Biochemist: The target is the lysozyme inhibitor LprI N-terminal domain-containing protein from Cognatiyoonia koreensis: MCSMRILLFVFLTAANPCFADLSSPEAQLRTFANCAGRLTAQLEFEWLMLDGNSAATQEQRQQIVDILNSMIPDGRGREVLAWRTDARAAQRGLLERAQFASDNTDAAWAKKAAARYLASCTAFLLS

The starting minibinder is: DFKELLKEFFAFIIRLISKLEKNNDDDDDEELEEVFLDDLEILVALFIKFVKGDKDKKTVKQFKRVLNAIDDDFIEYLKLVKKDDDDD

Co-folded model of the target and the binder:
């Protein structure tokens, strides 16, 4: 009797933490601020280093920024700016390592990491 | 034309400094100054890139488009800072 109730409780607890982490307003704010910063760095890297069309990246960045701006609580603007700036620097670092690192394994890893971060951000905009 | 790229470059810098000066106070300087310096670094690198390329009407138009995007970003940063100041 007790062991069966304990097993059901543990199963429900394990499932709940996964869903709660995805729905937190604080986590959403941090996630979109991070994405705004990383898309900004991606767009700037495309302007500087690539000859490709940056219009898609610019549109994605703007959509993320619009979502972010709709959720910022009063009095937290500077905190959000700092998060965007930190994420911009982090993504810039990965893109520079991907392009210029002398260690090919490190460059390949940085390229994959930069792409994974961007893919997770643009996934919010699929439609 | 190099003269057109240079005119656009300096005109943009003057506008960006003017916006920073209008919105400057002690609490704003640290975050806005960091963002301004990051934008200035990108702007200088972009100017050098565009000067090295063909200096035709297409190049000047593309440089202006990139400048407008940077300006829009800076306006957004100013709104974030101003949102905090308005709450005080």
């Amino acid at each position: 009797m007790c062991s069966m109730r304990i097993l059901l409780f543990v199963f429900l607890t394990a499932a709940n933490p996964c869903f709660a982490d995805l729905s937190s307003p604080e986590a959403q704010l941090r996630t979109f601020a991070n994405c705004a910063g990383r898309l900004t760095a991606q767009l700037e890297f495309e302007w500087l280093m690539l000859d490709g069309n940056s219009a898609a990246t610019q549109e994605q960045r703007q959509q993320i920024v619009d979502i972010l701006n709709s959720m910022i609580p009063d009095g937290r603007g500077r905190e959000v700016l700092a998060w965007r700036t930190d994420a911009r620097a982090a993504q810039r670092g990965l893109l520079e390592r991907a392009q210029f690192a002398s260690d090919n394994t490190d460059a390949a890893w940085a390229k994959k990491a930069a792409a994974r971060y961007l893919a997770s951000c643009t996934a919010f905009l699929l439609s | 034309d190099f003269k057109e790229l240079l005119k656009e470059f300096f005109a943009f810098i003057i506008r960006l400094i003017s916006k920073l000066e209008k919105n400057n106070d002690d609490d704003d300087d640290e975050e806005l100054e960091e963002v301004f310096l990051d934008d200035l670094e990108i702007l200088v690198a972009l100017f050098i890139k565009f000067v090295k390329g063909d200096k035709d009407k297409k190049t000047v138009k593309q440089f202006k488009r990139v400048l407008n995007a940077i300006d829009d970003d800076f306006i957004e940063y100013l709104k974030l800072v101003k949102k905090d100041d308005d709450d005080d």

Structural biologist: Every structure and binding outcome here is computed, not measured.

Biochemist: The first step mutates the binder with Glu34Thr + Lys49Tyr + Leu80Ser. What do the original residues touch?

Structural biologist: Glu34 grazes target Thr85, Lys49 meets target Leu48 and hydrogen-bonds to Trp47's backbone, and Leu80 rests on target Gly77 and Leu81. The variant falls far behind in the prediction, with no reliable pose. Serine may leave a hydrophobic gap at 80, though no mutation is isolated.

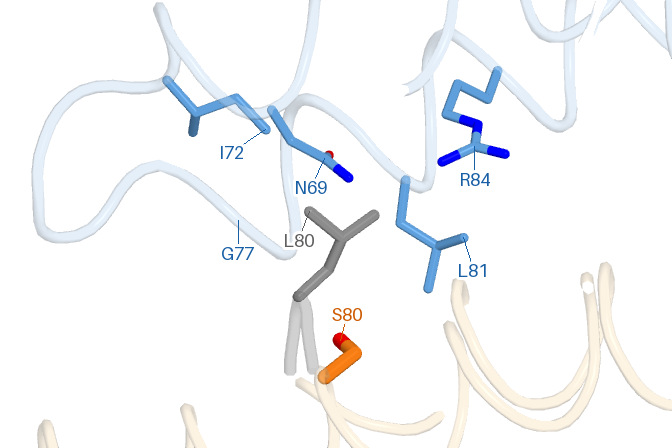
Leu80Ser overlaid on the parent's pose near target Gly77 and Leu81, with the old side chain gray, the new orange and target residues blue. Dashes in these pictures mark polar contacts in a single prediction; the text goes by what most predictions agree on, which may be fewer bonds.

Biochemist: What about Leu46Phe + Lys49Ser?

Structural biologist: Leu46, like Lys49, contacts target Trp47 and Leu48. The pair is predicted to diminish binding sharply, and no convincing complex forms. Phenylalanine might crowd the patch, or serine cover too little.

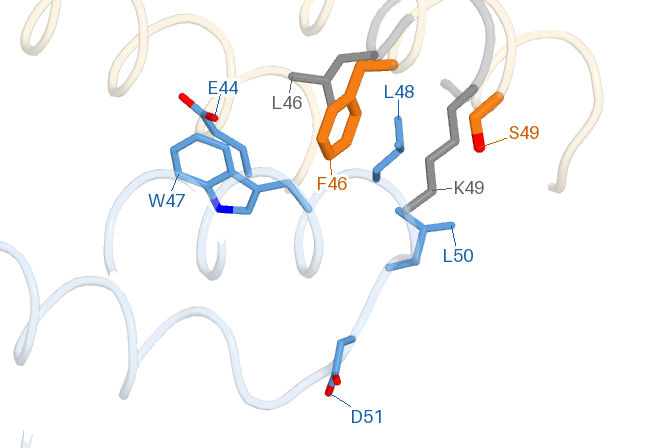
Leu46Phe + Lys49Ser near target Trp47 and Leu48.

Biochemist: And Val35Thr + Asp84Tyr + Asp87His?

Structural biologist: Val35 touches target Leu81, and Asp87 target Asp74 and Gly75. Asp84 hydrogen-bonds to the target backbone from Arg76 to Arg78 and salt-bridges Arg78. Predicted binding drops steeply, leaving the placement uncertain. Tyrosine probably cannot reproduce that carboxylate's network.

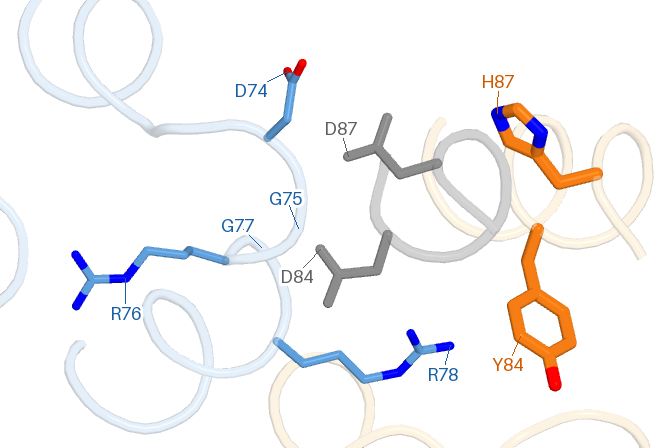
Asp84Tyr + Asp87His overlaid on the parent's pose, along target Asp74 to Arg78.

Biochemist: How does Val35Met + Lys49Phe fare?

Structural biologist: These positions face target Leu81 and the Trp47–Leu48 patch, respectively. The design comes out far behind in the prediction, without a dependable pose. Phenylalanine lacks lysine's hydrogen-bond donor, but methionine's length could also matter.

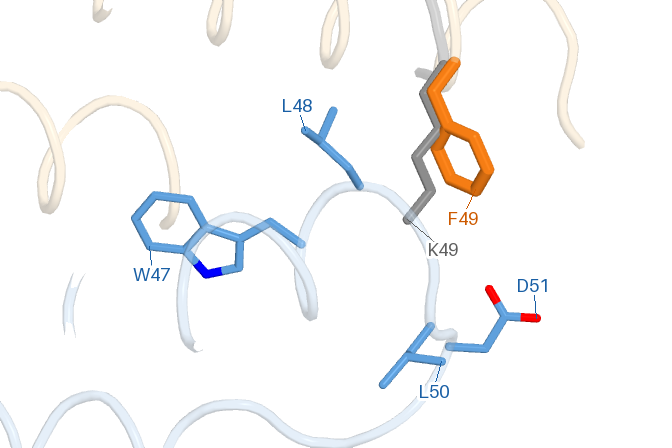
Lys49Phe overlaid on the parent's pose near target Trp47 and Leu48.

Biochemist: What happens with Asp84Met + Asp85Tyr?

Structural biologist: Both aspartates salt-bridge target Arg78. Replacing them is predicted to diminish binding greatly, and the model finds no clear docking position. That arginine likely needs acidic partners.

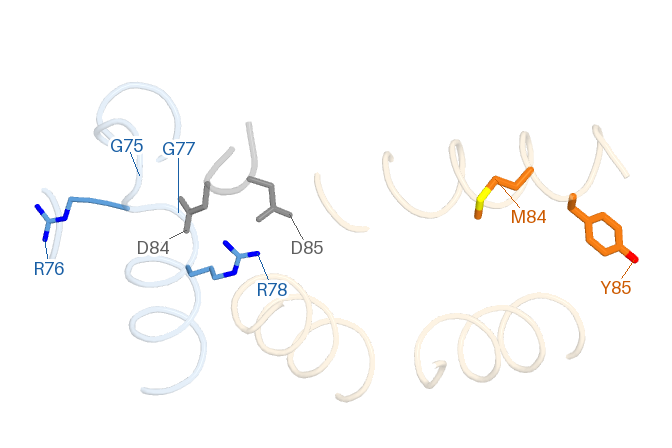
Asp84Met + Asp85Tyr overlaid on the parent's pose, along target Gly75 to Arg78.

Biochemist: Next is Ile42Phe + Val66Ile.

Structural biologist: Ile42 lies against target Glu44, and Val66 against target Trp47. This pair comes out ahead in the prediction and becomes the parent. Phe42 spans target Glu44, Trp47 and Leu48, while Ile66 stays on Trp47. Binder Ala45 gains contact with Leu48, though binder Leu46 and Ile70 ease off Trp47. The larger side chains plausibly fill this patch better.

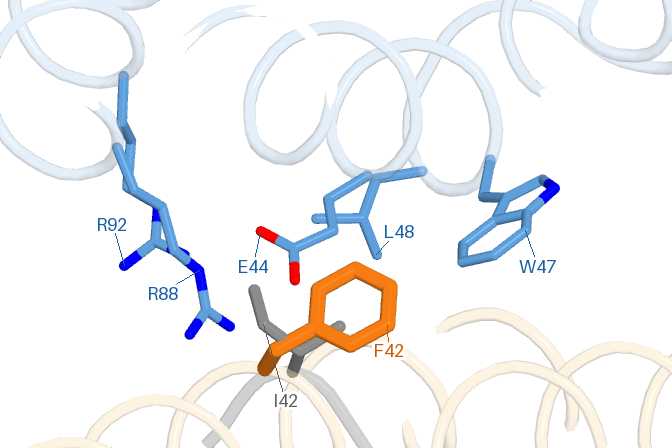
Ile42Phe beside target Glu44, Trp47 and Leu48.

Biochemist: What does Glu31Arg + Leu32Phe + Ile70Thr do?

Structural biologist: Glu31 contacts target Arg78 and Leu81, Leu32 brushes Leu81, and Ile70 brushes target Trp47. The prediction puts it far behind the parent, with no trustworthy pose. Repulsion between the new arginine and Arg78 is one possibility.

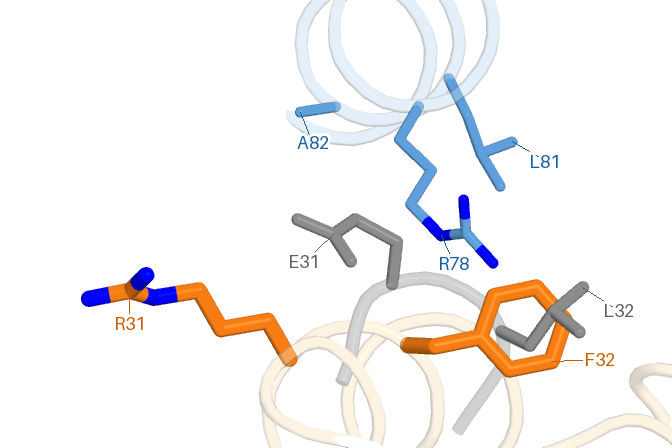
Glu31Arg + Leu32Phe overlaid on the parent's pose near target Arg78 and Leu81.

Biochemist: And Glu31Val + Ala45Glu?

Structural biologist: Glu31 sits by target Arg78 and Leu81, and Ala45 on target Leu48. The combination is predicted to boost binding and is carried forward. Val31 nestles against target Leu81 and Ala82. Glu45 keeps Leu48 and salt-bridges target Arg92. Those gains apparently outweigh its nearness to acidic target Glu96 and a lost bridge between binder Glu76 and target Arg61.

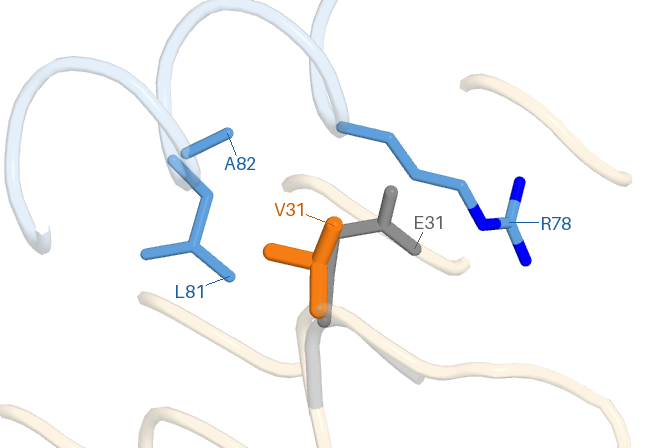
Glu31Val beside target Arg78, Leu81 and Ala82.

Biochemist: How about Phe42Glu + Glu45Asp?

Structural biologist: Phe42 covers target Glu44, Trp47 and Leu48, and Glu45 pairs with target Arg92. Predicted binding falls dramatically, and the pose becomes unreliable. An acid at 42 probably suits neither Glu44 nor its hydrophobic neighbors, and aspartate may not reach Arg92.

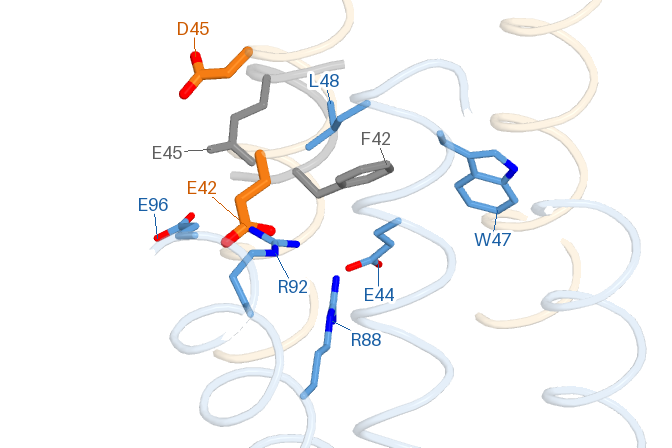
Phe42Glu + Glu45Asp overlaid on the parent's pose near target Glu44, Trp47 and Arg92.

Biochemist: Then Asp29Glu + Asp38Asn + Ile66Val?

Structural biologist: Asp29 salt-bridges target Arg78, Asp38 skims target Thr85 and Arg88, and Ile66 touches target Trp47. This comes out behind in the prediction, so the parent stays. Those contacts all persist, and binder Val35 adds target Thr85, leaving the decline unexplained.

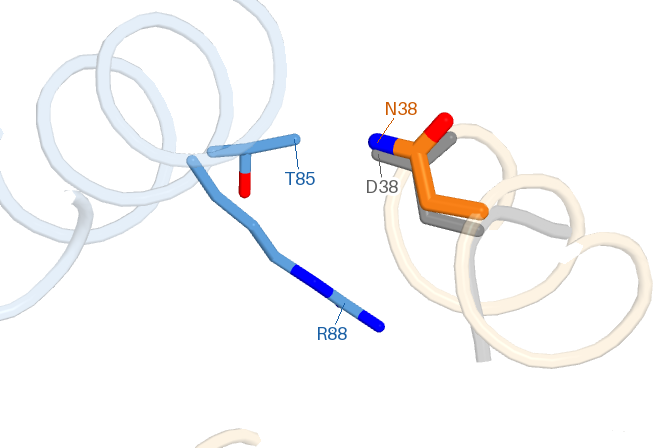
Asp38Asn beside target Thr85 and Arg88.

Biochemist: What of Phe12Thr + Lys83Arg + Asp87Ala?

Structural biologist: Phe12, in the binder's first helix, has no consistent target contact. Lys83 grazes target Ile72 and Asp74, and Asp87 sits against that same aspartate. The trio comes out ahead in the prediction and is the new parent. Arg83 hydrogen-bonds to Ile72's backbone and salt-bridges Asp74, Ala87 removes a like charge, and Thr12 stays off the interface. Better charge matching with this target loop is the likely reason.

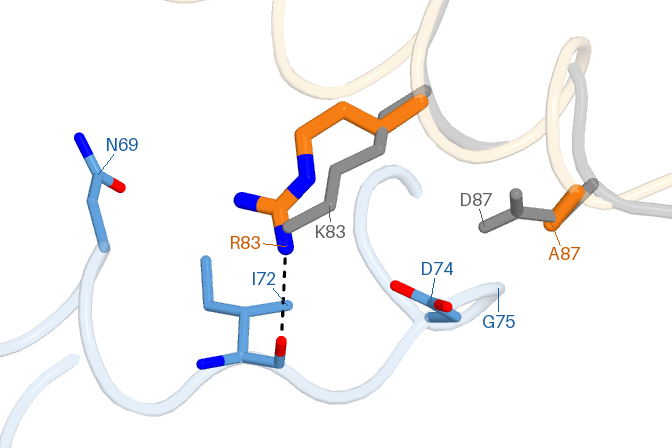
Lys83Arg + Asp87Ala near target Ile72, Asp74 and Gly75.

Biochemist: What follows from Phe42Ser + Asp84Thr?

Structural biologist: Phe42 occupies the target's Trp47 patch, and Asp84 grips its Arg76–Arg78 backbone. The step is predicted to diminish binding heavily. The binder shifts: Ser42 hydrogen-bonds to target Arg92, Thr84 rests on target Asp74 and Gly75, and binder Val31 and Val35 leave target Leu81. Two anchors seem to go at once.

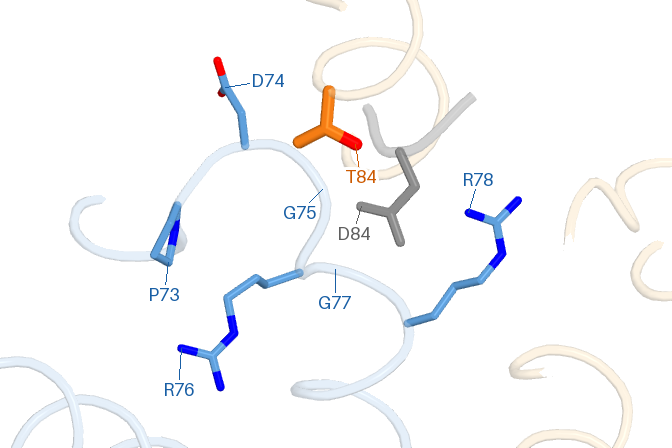
Asp84Thr along target Asp74 to Arg78.

Biochemist: And Leu32Tyr + Lys49Trp + Val81Asp?

Structural biologist: Leu32 brushes target Leu81, Lys49 now lies on target Leu48 and Leu50, and Val81 meets target Arg78. The variant lands far behind in the prediction, lacking a credible pose. Bulky rings may not fit, or aspartate may destabilize the binder's third helix.

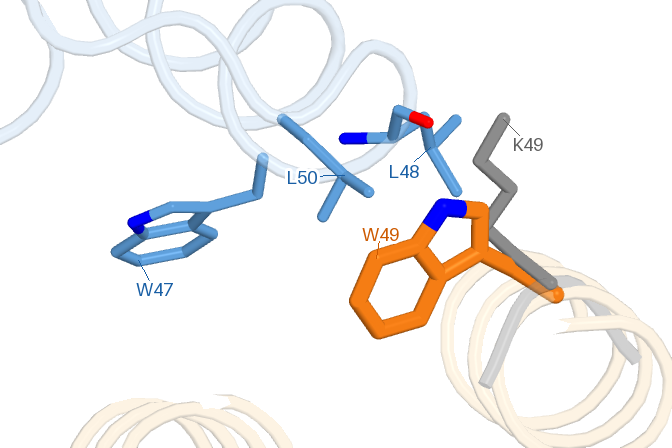
Lys49Trp overlaid on the parent's pose near target Leu48 and Leu50.

Biochemist: How does Val35Ala + Lys49Val compare?

Structural biologist: Val35 contacts target Leu81 and Thr85, and Lys49 target Leu48 and Leu50. Predicted binding is essentially unchanged, and the parent remains. Ala35 keeps Leu81 and Val49 keeps both leucines, suggesting that lysine's charge is dispensable here.

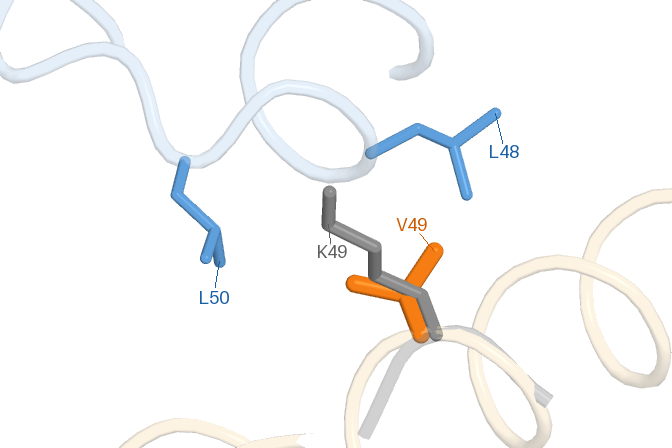
Lys49Val beside target Leu48 and Leu50.

Biochemist: What about Phe50Tyr + Val81Ala?

Structural biologist: Phe50 leans on target Leu50, and Val81 on target Arg78. The prediction places this behind the parent. Tyr50 only grazes Leu50, while Ala81 keeps Arg78 and hydrogen-bonds to it through the backbone. The looser hydrophobic contact may be the cost.

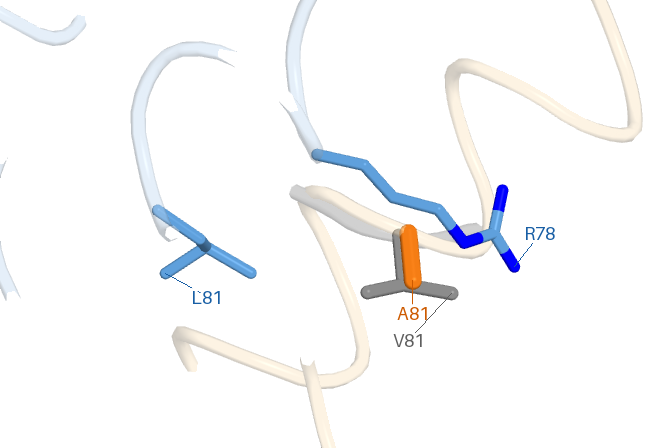
Val81Ala near target Arg78 and Leu81.

Biochemist: And Val35Leu + Asp38Tyr + Ile70Leu?

Structural biologist: Val35 touches target Leu81 and Thr85, Asp38 skims target Thr85 and Arg88, and Ile70 skims target Glu44 and Trp47. It comes out level in the prediction and is not kept. Tyr38 settles on target Arg88 and Ala89, but Leu35 loses Thr85 and Leu70 loses Trp47. Gains and losses may cancel.

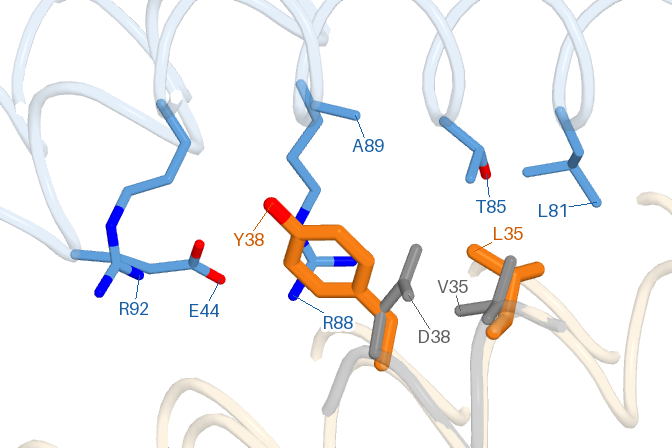
Val35Leu + Asp38Tyr near target Leu81, Arg88 and Ala89.

Biochemist: What does Lys49Thr + Val81Ala give?

Structural biologist: Lys49 covers target Leu48 and Leu50, and Val81 contacts target Arg78. Predicted binding holds about steady, so the parent stands. Thr49 only brushes Leu48, Ala81 again hydrogen-bonds to Arg78, and binder Arg83 reaches target Asn69's backbone. Alanine seems tolerable, which points toward Phe50Tyr in the earlier decline.

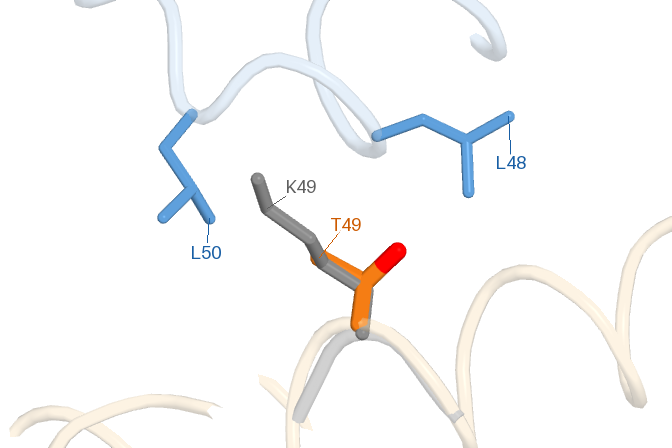
Lys49Thr beside target Leu48 and Leu50.

Biochemist: Which design is best overall?

Structural biologist: The one carrying Phe12Thr + Glu31Val + Ile42Phe + Ala45Glu + Val66Ile + Lys83Arg + Asp87Ala. It comes out far ahead of the start in the prediction, with a confidently modelled interface: DFKELLKEFFATIIRLISKLEKNNDDDDDEVLEEVFLDDLEFLVELFIKFVKGDKDKKTVKQFKRILNAIDDDFIEYLKLVKRDDDAD

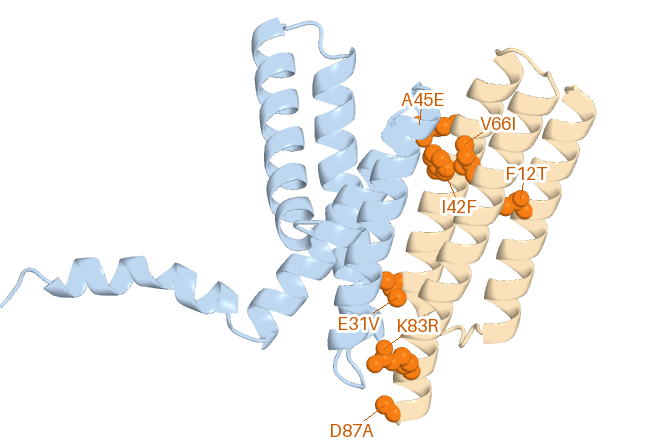
The final complex, target pale blue and binder pale orange, with side chains that differ from the start as orange spheres.

Biochemist: So what does this target want from a binder?

Structural biologist: The predictions favor two hydrophobic patches covered by the binder's second and third helices. Binder Phe42, Leu46, Phe50 and Ile66 cover target Trp47, Leu48 and Leu50. Binder Val31, Val35, Tyr77 and Leu80 surround target Leu81.

Around them, they favor matched charges. Binder Asp84 holds the target's Arg76–Arg78 backbone and, with Asp29 and Asp85, pairs with Arg78. Binder Asp39, Glu45 and Asp73 meet target Arg88, Arg92 and Arg61, respectively. Target Asp74 appears to prefer arginine at binder position 83 and no acid at 87.

Binder positions 35 and 49 tolerate some smaller side chains. Since mutations always come in groups, individual blame is uncertain, but the predictions argue against replacing Asp84, making position 42 polar, or putting arginine at 31 or an aromatic ring at 49.